Scientist: The target is a Tsi6 domain-containing protein from Gammaproteobacteria. Its site is mostly helical, mixing charged and hydrophobic side chains, and the binder is a nanobody.

Target sequence: MTATDRLSLLQYEHLGLDDVAAAEFKVALGELRKLALGDRYEHHAALHLGDIAEAENRQQLDQTKNWGIGFLQGLTCAQTLTEEQVRALRGVFQAAAKRSLARMPG

Starting nanobody: EVQLVESGGGLVQPGGSLRLSCAASGSISNTYASAWYRQAPGKGRELVAGIRRTGRIYYADSVKGRFTISRDNAKNTLYLQMNSLRPEDTAVYYCAFLITDDSDYTIYLYWGQGTLVTVSS

Backbone model:
Amino acid sequence: MTATDRLSLLQYEHLGLDDVAAAEFKVALGELRKLALGDRYEHHAALHLGDIAEAENRQQLDQTKNWGIGFLQGLTCAQTLTEEQVRALRGVFQAAAKRSLARMPG
Amino acid sequence: EVQLVESGGGLVQPGGSLRLSCAASGSISNTYASAWYRQAPGKGRELVAGIRRTGRIYYADSVKGRFTISRDNAKNTLYLQMNSLRPEDTAVYYCAFLITDDSDYTIYLYWGQGTLVTVSS
């Protein structure tokens, strides 16, 4: 499977998003791509961003945020990316979570 | 490696019901999503229904209210209950599992062989 095929499949998995969640995912994906992390890490990170955009309540948001934190910690422990790259990626995840939280009641 | 085997297809009259099963075997670590797709002759493959690891369920508009997707995690089996079948539901149905491996950050997409559903008088 090519990188384009994997990303297209992710978009299909999120086609059922409401208009706001879909727009938030597209914003987050744009921010992610600017980091130029390479296909493997970009595609995996995109799955986490999709989960965050799809969260329906604070419990789901907390769950998906925690999965993302685990992913970031794994990258740090393996020294797969630089500290600067991990910090930038964490910022993309945090911004996505903030947007998702802002559309939730309470 | 993961292997997917669909079953439950067949010939049924309009208004009838079928239940598709997709048994997943092998090394199943983290399933991000599992779904049913279908492909009618001469057409592209389309997503019918899906379950995400968050529990969120998706249905295509054409099947809402008639089809029900479910998963038995203990058996690693994905189901599609198809009720009130119509001739336009005629297609080969495929299950798909999107599986992640956090140890090397690899994403795997597995497809079954397909099971034919024919809705015809």

Colleague: Every structure and outcome here is predicted, with no measurements involved. Numbering runs sequentially along each chain, not by an antibody scheme.

Scientist: The first round mutates the binder's Arg52 to Glu and Leu109 to Ile. Does this variant retain less affinity than the start?

Colleague: Yes, far less is predicted. Arg52 in CDR2 forms a salt bridge with target Glu54, and Leu109 in CDR3 touches target Met1 and Leu9. The variant has no reliable placement. Glutamate facing glutamate could repel, though the two mutations aren't separated.

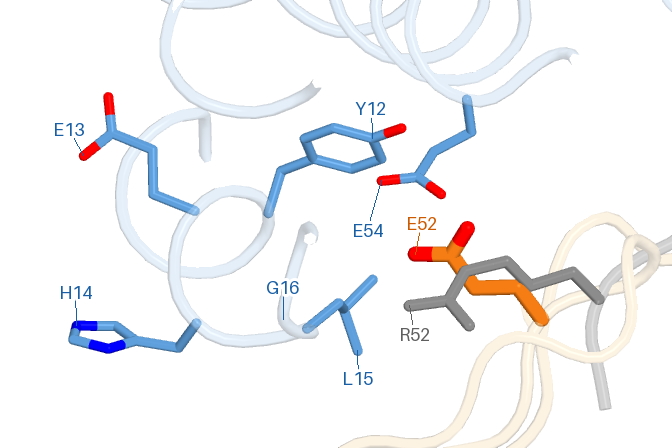
Arg52 to Glu near target Leu15 and Glu54, with the old side chain gray, the new one orange and target residues blue. These views use one predicted model apiece and draw its polar contacts as dashes; the discussion ignores those that don't recur across predictions.

Scientist: What verdict would you give Tyr58 to Arg?

Colleague: Neutral; predicted binding is about flat, so the start remains the running best. The pose shifts, but either side chain at this CDR2 position rests against target Gly16.

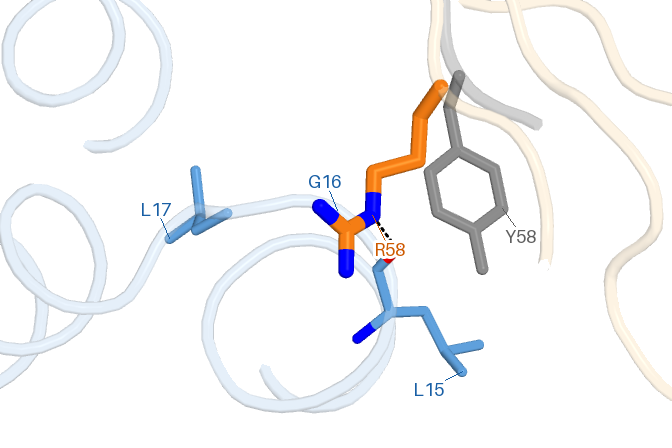
Tyr58 to Arg near target Leu15, Gly16 and Leu17.

Scientist: Does Tyr105 to Phe with Thr106 to Arg match, exceed or fall short of the running best?

Colleague: It exceeds it in predicted binding, and both CDR3 mutations carry forward. Without its hydroxyl, ring 105 loses hydrogen bonds to the target backbone but lies among target Tyr41, Phe71, Gly74, Leu75 and Ala78, a largely nonpolar pocket that plausibly suits phenylalanine. Thr106 only grazes target His44, whereas Arg106 lies against target Arg40 despite their like charges. Neither mutation can take sole credit.

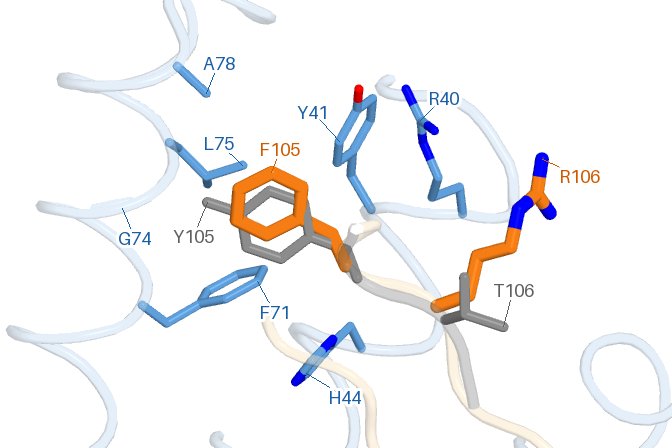
Tyr105 to Phe and Thr106 to Arg near target Arg40, Tyr41, Phe71 and Leu75.

Scientist: Will Tyr32 to Val with Arg53 to Met let the binder engage more strongly?

Colleague: No, far less strongly in the prediction, with no dependable pose. Tyr32 in CDR1 hydrogen-bonds to target Gln11, Asp51 and the Leu47 backbone. Arg53 in CDR2 pairs with that same Asp51 and leans on target Trp67. Neither replacement offers those polar interactions, which may explain the loss.

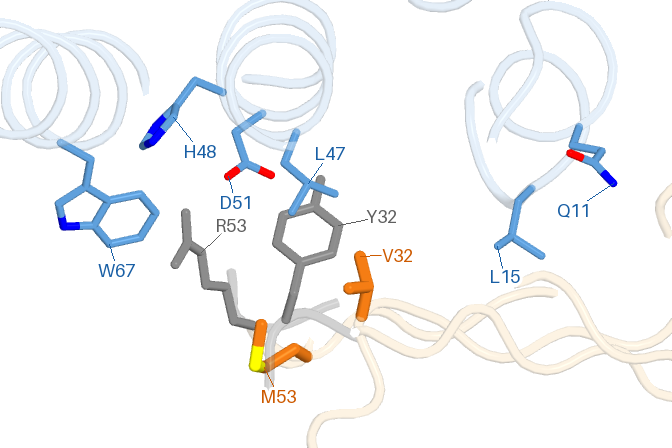
Tyr32 to Val and Arg53 to Met near target Leu47, Asp51 and Trp67.

Scientist: Does Tyr58 to Phe compromise recognition?

Colleague: No, predicted recognition is essentially unaffected, and the running best stands. Phenylalanine settles against target Leu15 and Gly16, which tyrosine only brushes, so the hydroxyl seems dispensable.

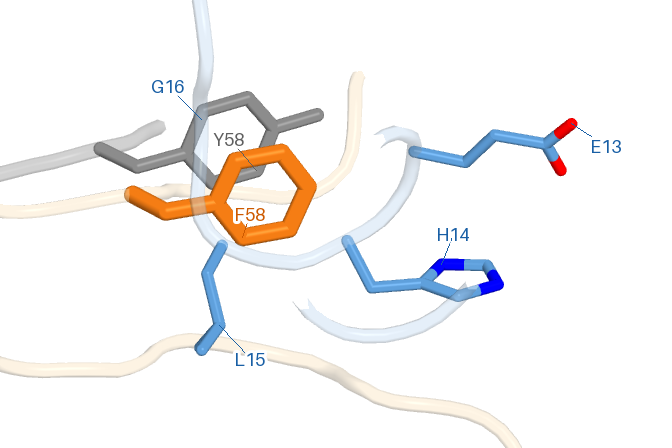
Tyr58 to Phe near target Leu15 and Gly16.

Scientist: Does the variant with Arg53 to Asp and Ile107 to Leu retain less affinity?

Colleague: Yes, it is expected to retain far less, and its position is uncertain. Aspartate would put a negative charge by target Asp51, replacing a salt bridge. Ile107 in CDR3 fits against target His43, His44 and Leu47, where leucine's different branching might also matter.

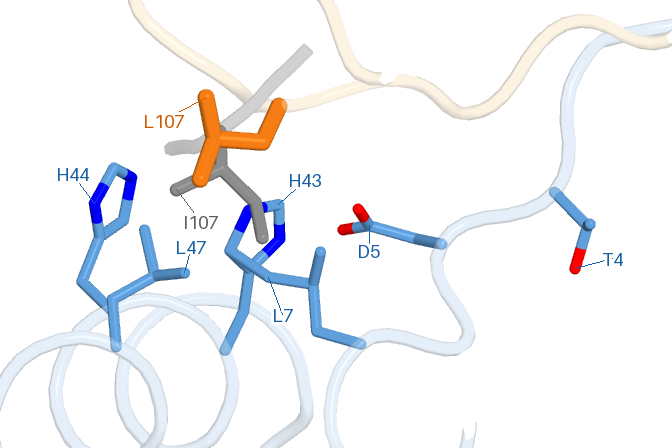
Ile107 to Leu near target His43, His44 and Leu47.

Scientist: What is your verdict on Arg56 to Pro with Tyr58 to Thr?

Colleague: Unfavourable; computed binding drops sharply, and no convincing complex emerges. Arg56 in CDR2 forms salt bridges with target Glu54 and Glu56. Proline removes that charge and may distort the loop, while threonine removes the ring beside target Leu15 and Gly16.

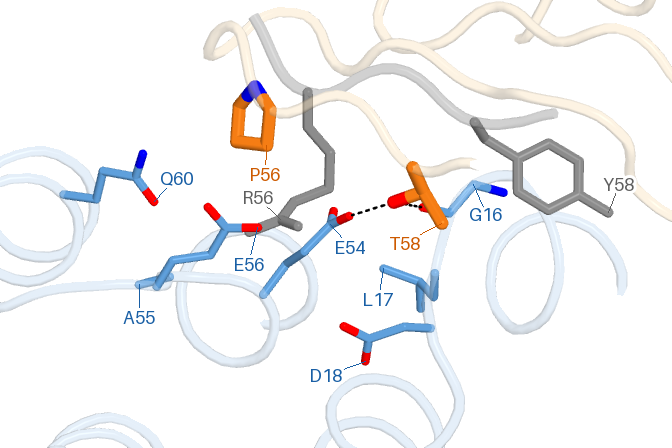
Arg56 to Pro and Tyr58 to Thr near target Gly16, Glu54 and Glu56.

Scientist: How does Arg56 to Gln alone compare with the running best?

Colleague: It falls short in predicted binding. Glutamine still touches both target glutamates, hydrogen-bonding to Glu56 and the Glu54 backbone, but the salt bridges disappear. That suggests positive charge is useful beside this acidic patch.

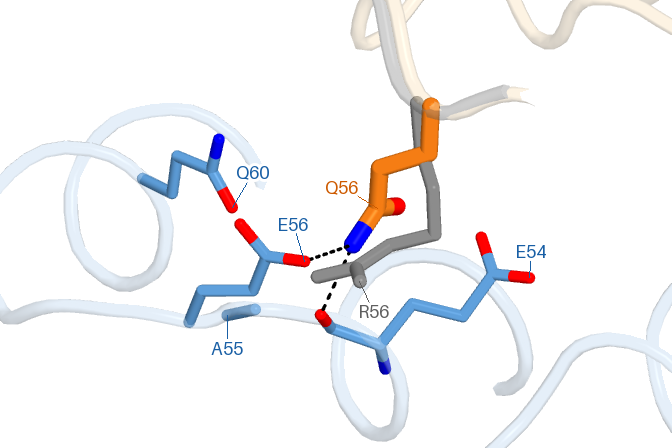
Arg56 to Gln near target Glu54 and Glu56.

Scientist: Will Asp102 to Gly with Phe105 to Tyr strengthen engagement?

Colleague: No, modelled engagement is far weaker, without a trustworthy pose. Asp102 in CDR3 hardly reaches target His44, so its contacts explain little. Glycine might loosen the loop, and tyrosine returns a hydroxyl to the ring that occupies the target's nonpolar pocket. Either could contribute.

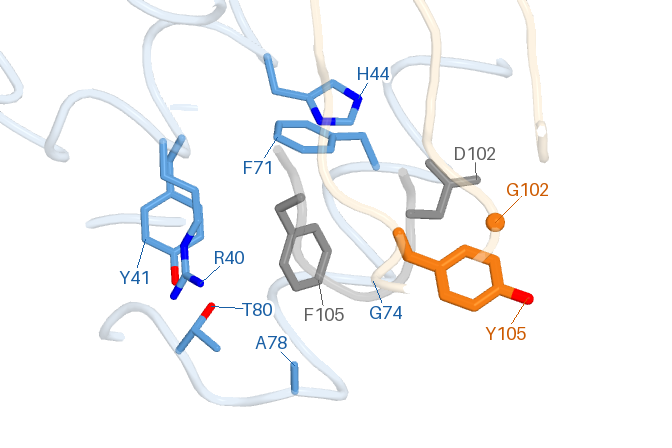
Phe105 to Tyr and Asp102 to Gly, laid onto the earlier design's pose, near target Tyr41, His44 and Phe71.

Scientist: Does Tyr32 to Gln with Arg106 to Tyr compromise recognition?

Colleague: Yes, predicted recognition suffers badly, and the binder can't be placed with confidence. Glutamine can form hydrogen bonds, but probably can't reproduce the ring's fit against target Leu15, Leu47 and Asp51. Removing the like charge beside target Arg40 doesn't rescue the pair.

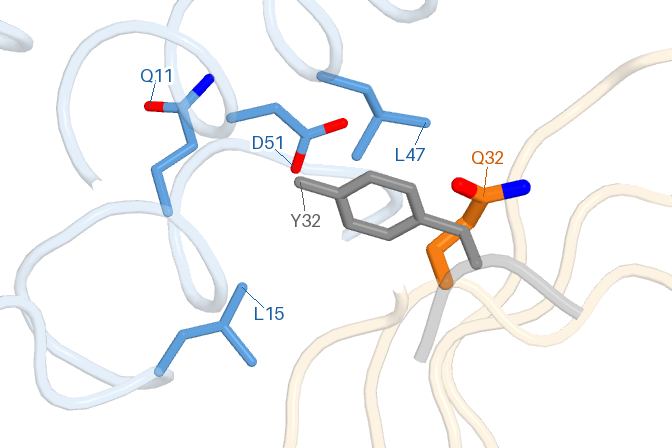
Tyr32 to Gln near target Gln11, Leu15, Leu47 and Asp51.

Scientist: Does the Ala33 to Leu variant retain less affinity than the running best?

Colleague: No, it is predicted to hold more, and becomes the running best. Alanine at this CDR1 position scarcely reaches target Leu15, while leucine packs against it. The longer side chain probably buries more hydrophobic surface.

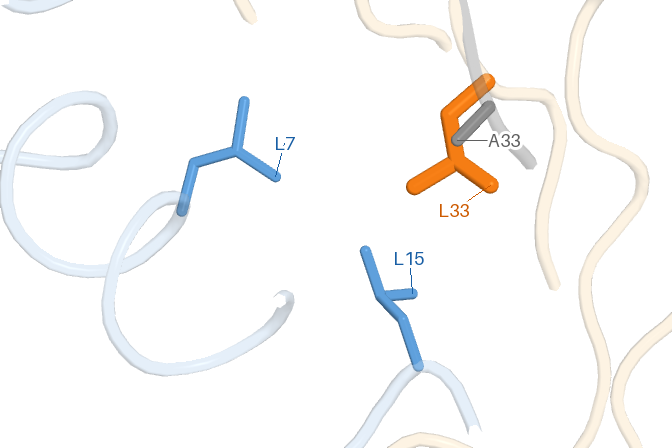
Ala33 to Leu near target Leu7 and Leu15.

Scientist: How would you judge Tyr32 to Leu with Leu109 to Lys?

Colleague: Unfavourable; predicted binding falls steeply, leaving no settled pose. Leucine can't make tyrosine's hydrogen bonds to target Asp51 and the Leu47 backbone. Binder Leu109 only skims target Ala3, though a charge there might also cost something. Each replacement of Tyr32 so far comes with another mutation, so its importance is an inference.

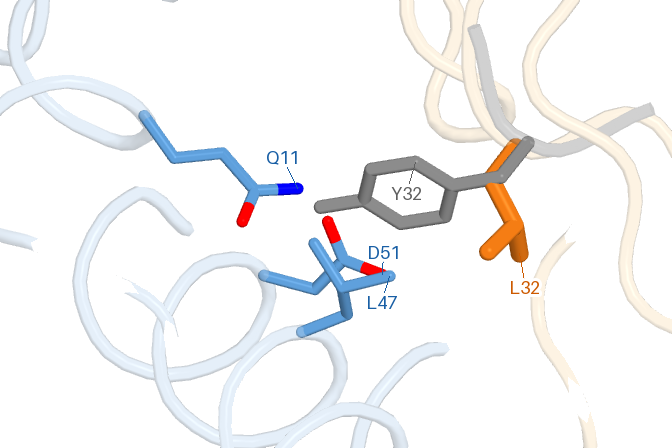
Tyr32 to Leu near target Gln11, Leu47 and Asp51.

Scientist: Does Thr54 to Leu with Tyr58 to Phe match, exceed or fall short of the running best?

Colleague: It exceeds it in computed binding, and both carry forward. In CDR2, Thr54 touches only target Trp67, while leucine also reaches target Glu54 and Thr64. Binder Arg52 gains packing against that glutamate as Arg56 loses its salt bridge to it. Position 58 keeps its contacts, and Phe58 alone is neutral in an earlier round. Broader packing at 54 is therefore a plausible explanation, but Leu54 isn't tested alone.

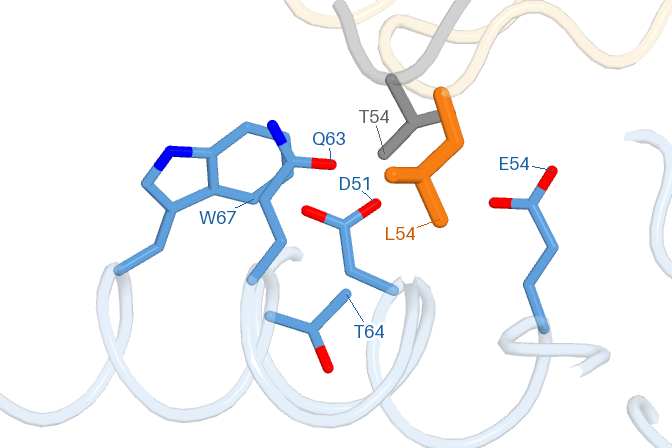
Thr54 to Leu near target Glu54, Thr64 and Trp67.

Scientist: Will Thr100 to Arg with Phe105 to Leu make the binder engage more strongly?

Colleague: No, far less strongly, as modelled. Thr100 in CDR3 rests on target His44, whereas arginine finds no stable partner. Leu105 keeps its backbone hydrogen bond to that histidine but loses the ring's pocket contacts. The pose shifts, and binder Tyr32 and Arg52 lose interactions with target Asp51, so the disruption seems to spread beyond CDR3.

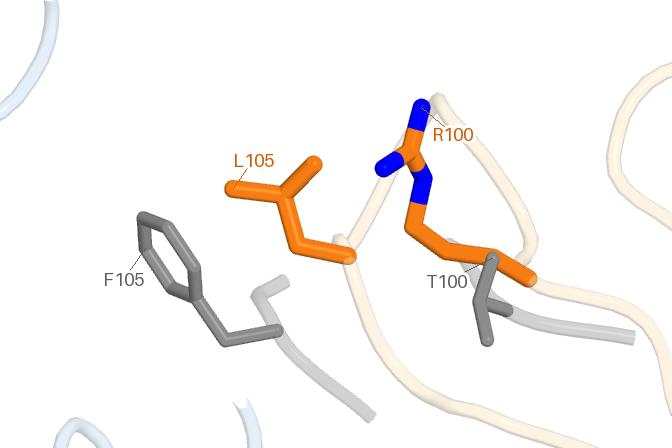
Phe105 to Leu and Thr100 to Arg, with the old binder laid onto the new pose and no target residue near enough to draw.

Scientist: Does Leu109 to Ile with Tyr110 to Ser compromise recognition?

Colleague: Yes, predicted recognition weakens. Neither original CDR3 residue touches the target steadily, nor does Ser110. Ile109 gains contact with target Leu9, and binder Leu47 with target His14, while binder Leu98 leaves target Leu47. These contacts don't clearly explain the decline.

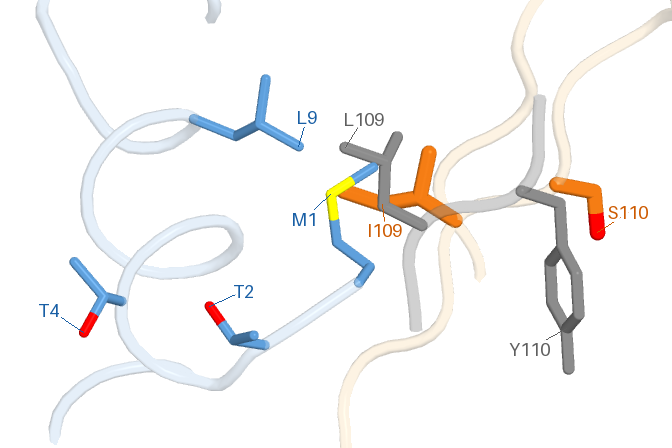
Leu109 to Ile and Tyr110 to Ser near target Met1, Thr4 and Leu9.

Scientist: Does Thr100 to Leu alone leave less affinity?

Colleague: Yes, far less is predicted. Leucine only grazes target His44, where threonine sits closely. Despite some new CDR2 contacts, binder Tyr32 loses its hydrogen bond to the target's Leu47 backbone and its packing against Asp51. The Arg100 variant shows those same losses, suggesting that position 100 has little room for a larger side chain.

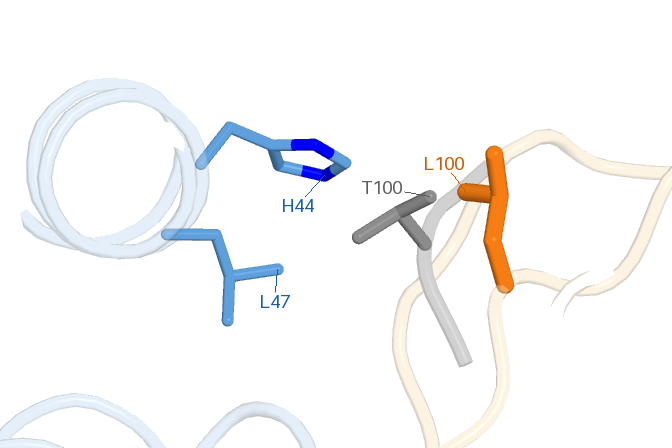
Thr100 to Leu near target His44 and Leu47.

Scientist: What verdict would you give Leu54 to Thr with Phe105 to Tyr?

Colleague: Unfavourable; expected binding goes down greatly. Thr54 keeps target Trp67 but gives up Glu54 and Thr64. Tyr105 picks up target Arg40 but loses Gly74, Ala78 and the backbone hydrogen bond to His44. This double reversion fits a preference for nonpolar packing, without showing which position matters more.

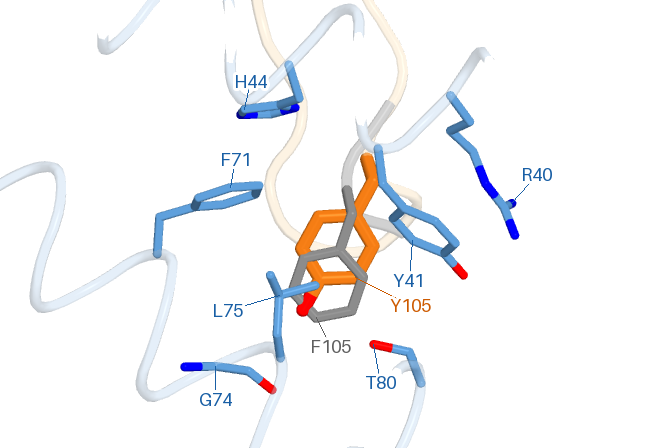
Phe105 to Tyr near target Arg40, Tyr41, Phe71 and Leu75.

Scientist: Which design is best overall?

Colleague: The one carrying Ala33 to Leu, Thr54 to Leu, Tyr58 to Phe, Tyr105 to Phe and Thr106 to Arg. Its predicted binding is far better than the start's, and its interface is modelled with confidence.

Its sequence is: EVQLVESGGGLVQPGGSLRLSCAASGSISNTYLSAWYRQAPGKGRELVAGIRRLGRIFYADSVKGRFTISRDNAKNTLYLQMNSLRPEDTAVYYCAFLITDDSDFRIYLYWGQGTLVTVSS

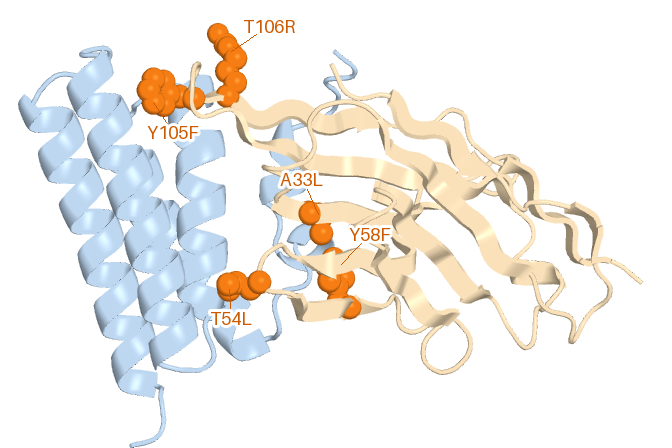
The whole final complex, with the target pale blue, the binder pale orange and side chains that differ from the start as orange spheres.

Scientist: So what does this target want from a binder?

Colleague: The predictions favour hydrophobic packing around a polar core. The clearest case is binder Leu33 against target Leu15. With support only from paired mutations, they also favour Leu54 by target Thr64 and Trp67, and Phe105 in the pocket lined by target Tyr41, Phe71 and Leu75. Binder Ile107 covers target His43, His44 and Leu47.

At the core, the favoured designs keep Tyr32 hydrogen-bonded to target Asp51, and arginines at binder positions 52, 53 and 56 facing the acidic patch around target Asp51 and Glu54. Position 100 appears to need something compact, like threonine, whereas 58 tolerates tyrosine, phenylalanine or arginine. The predictions argue against acidic or neutral replacements for those CDR2 arginines, extra bulk at 100, and giving up the rings at 32 and 105.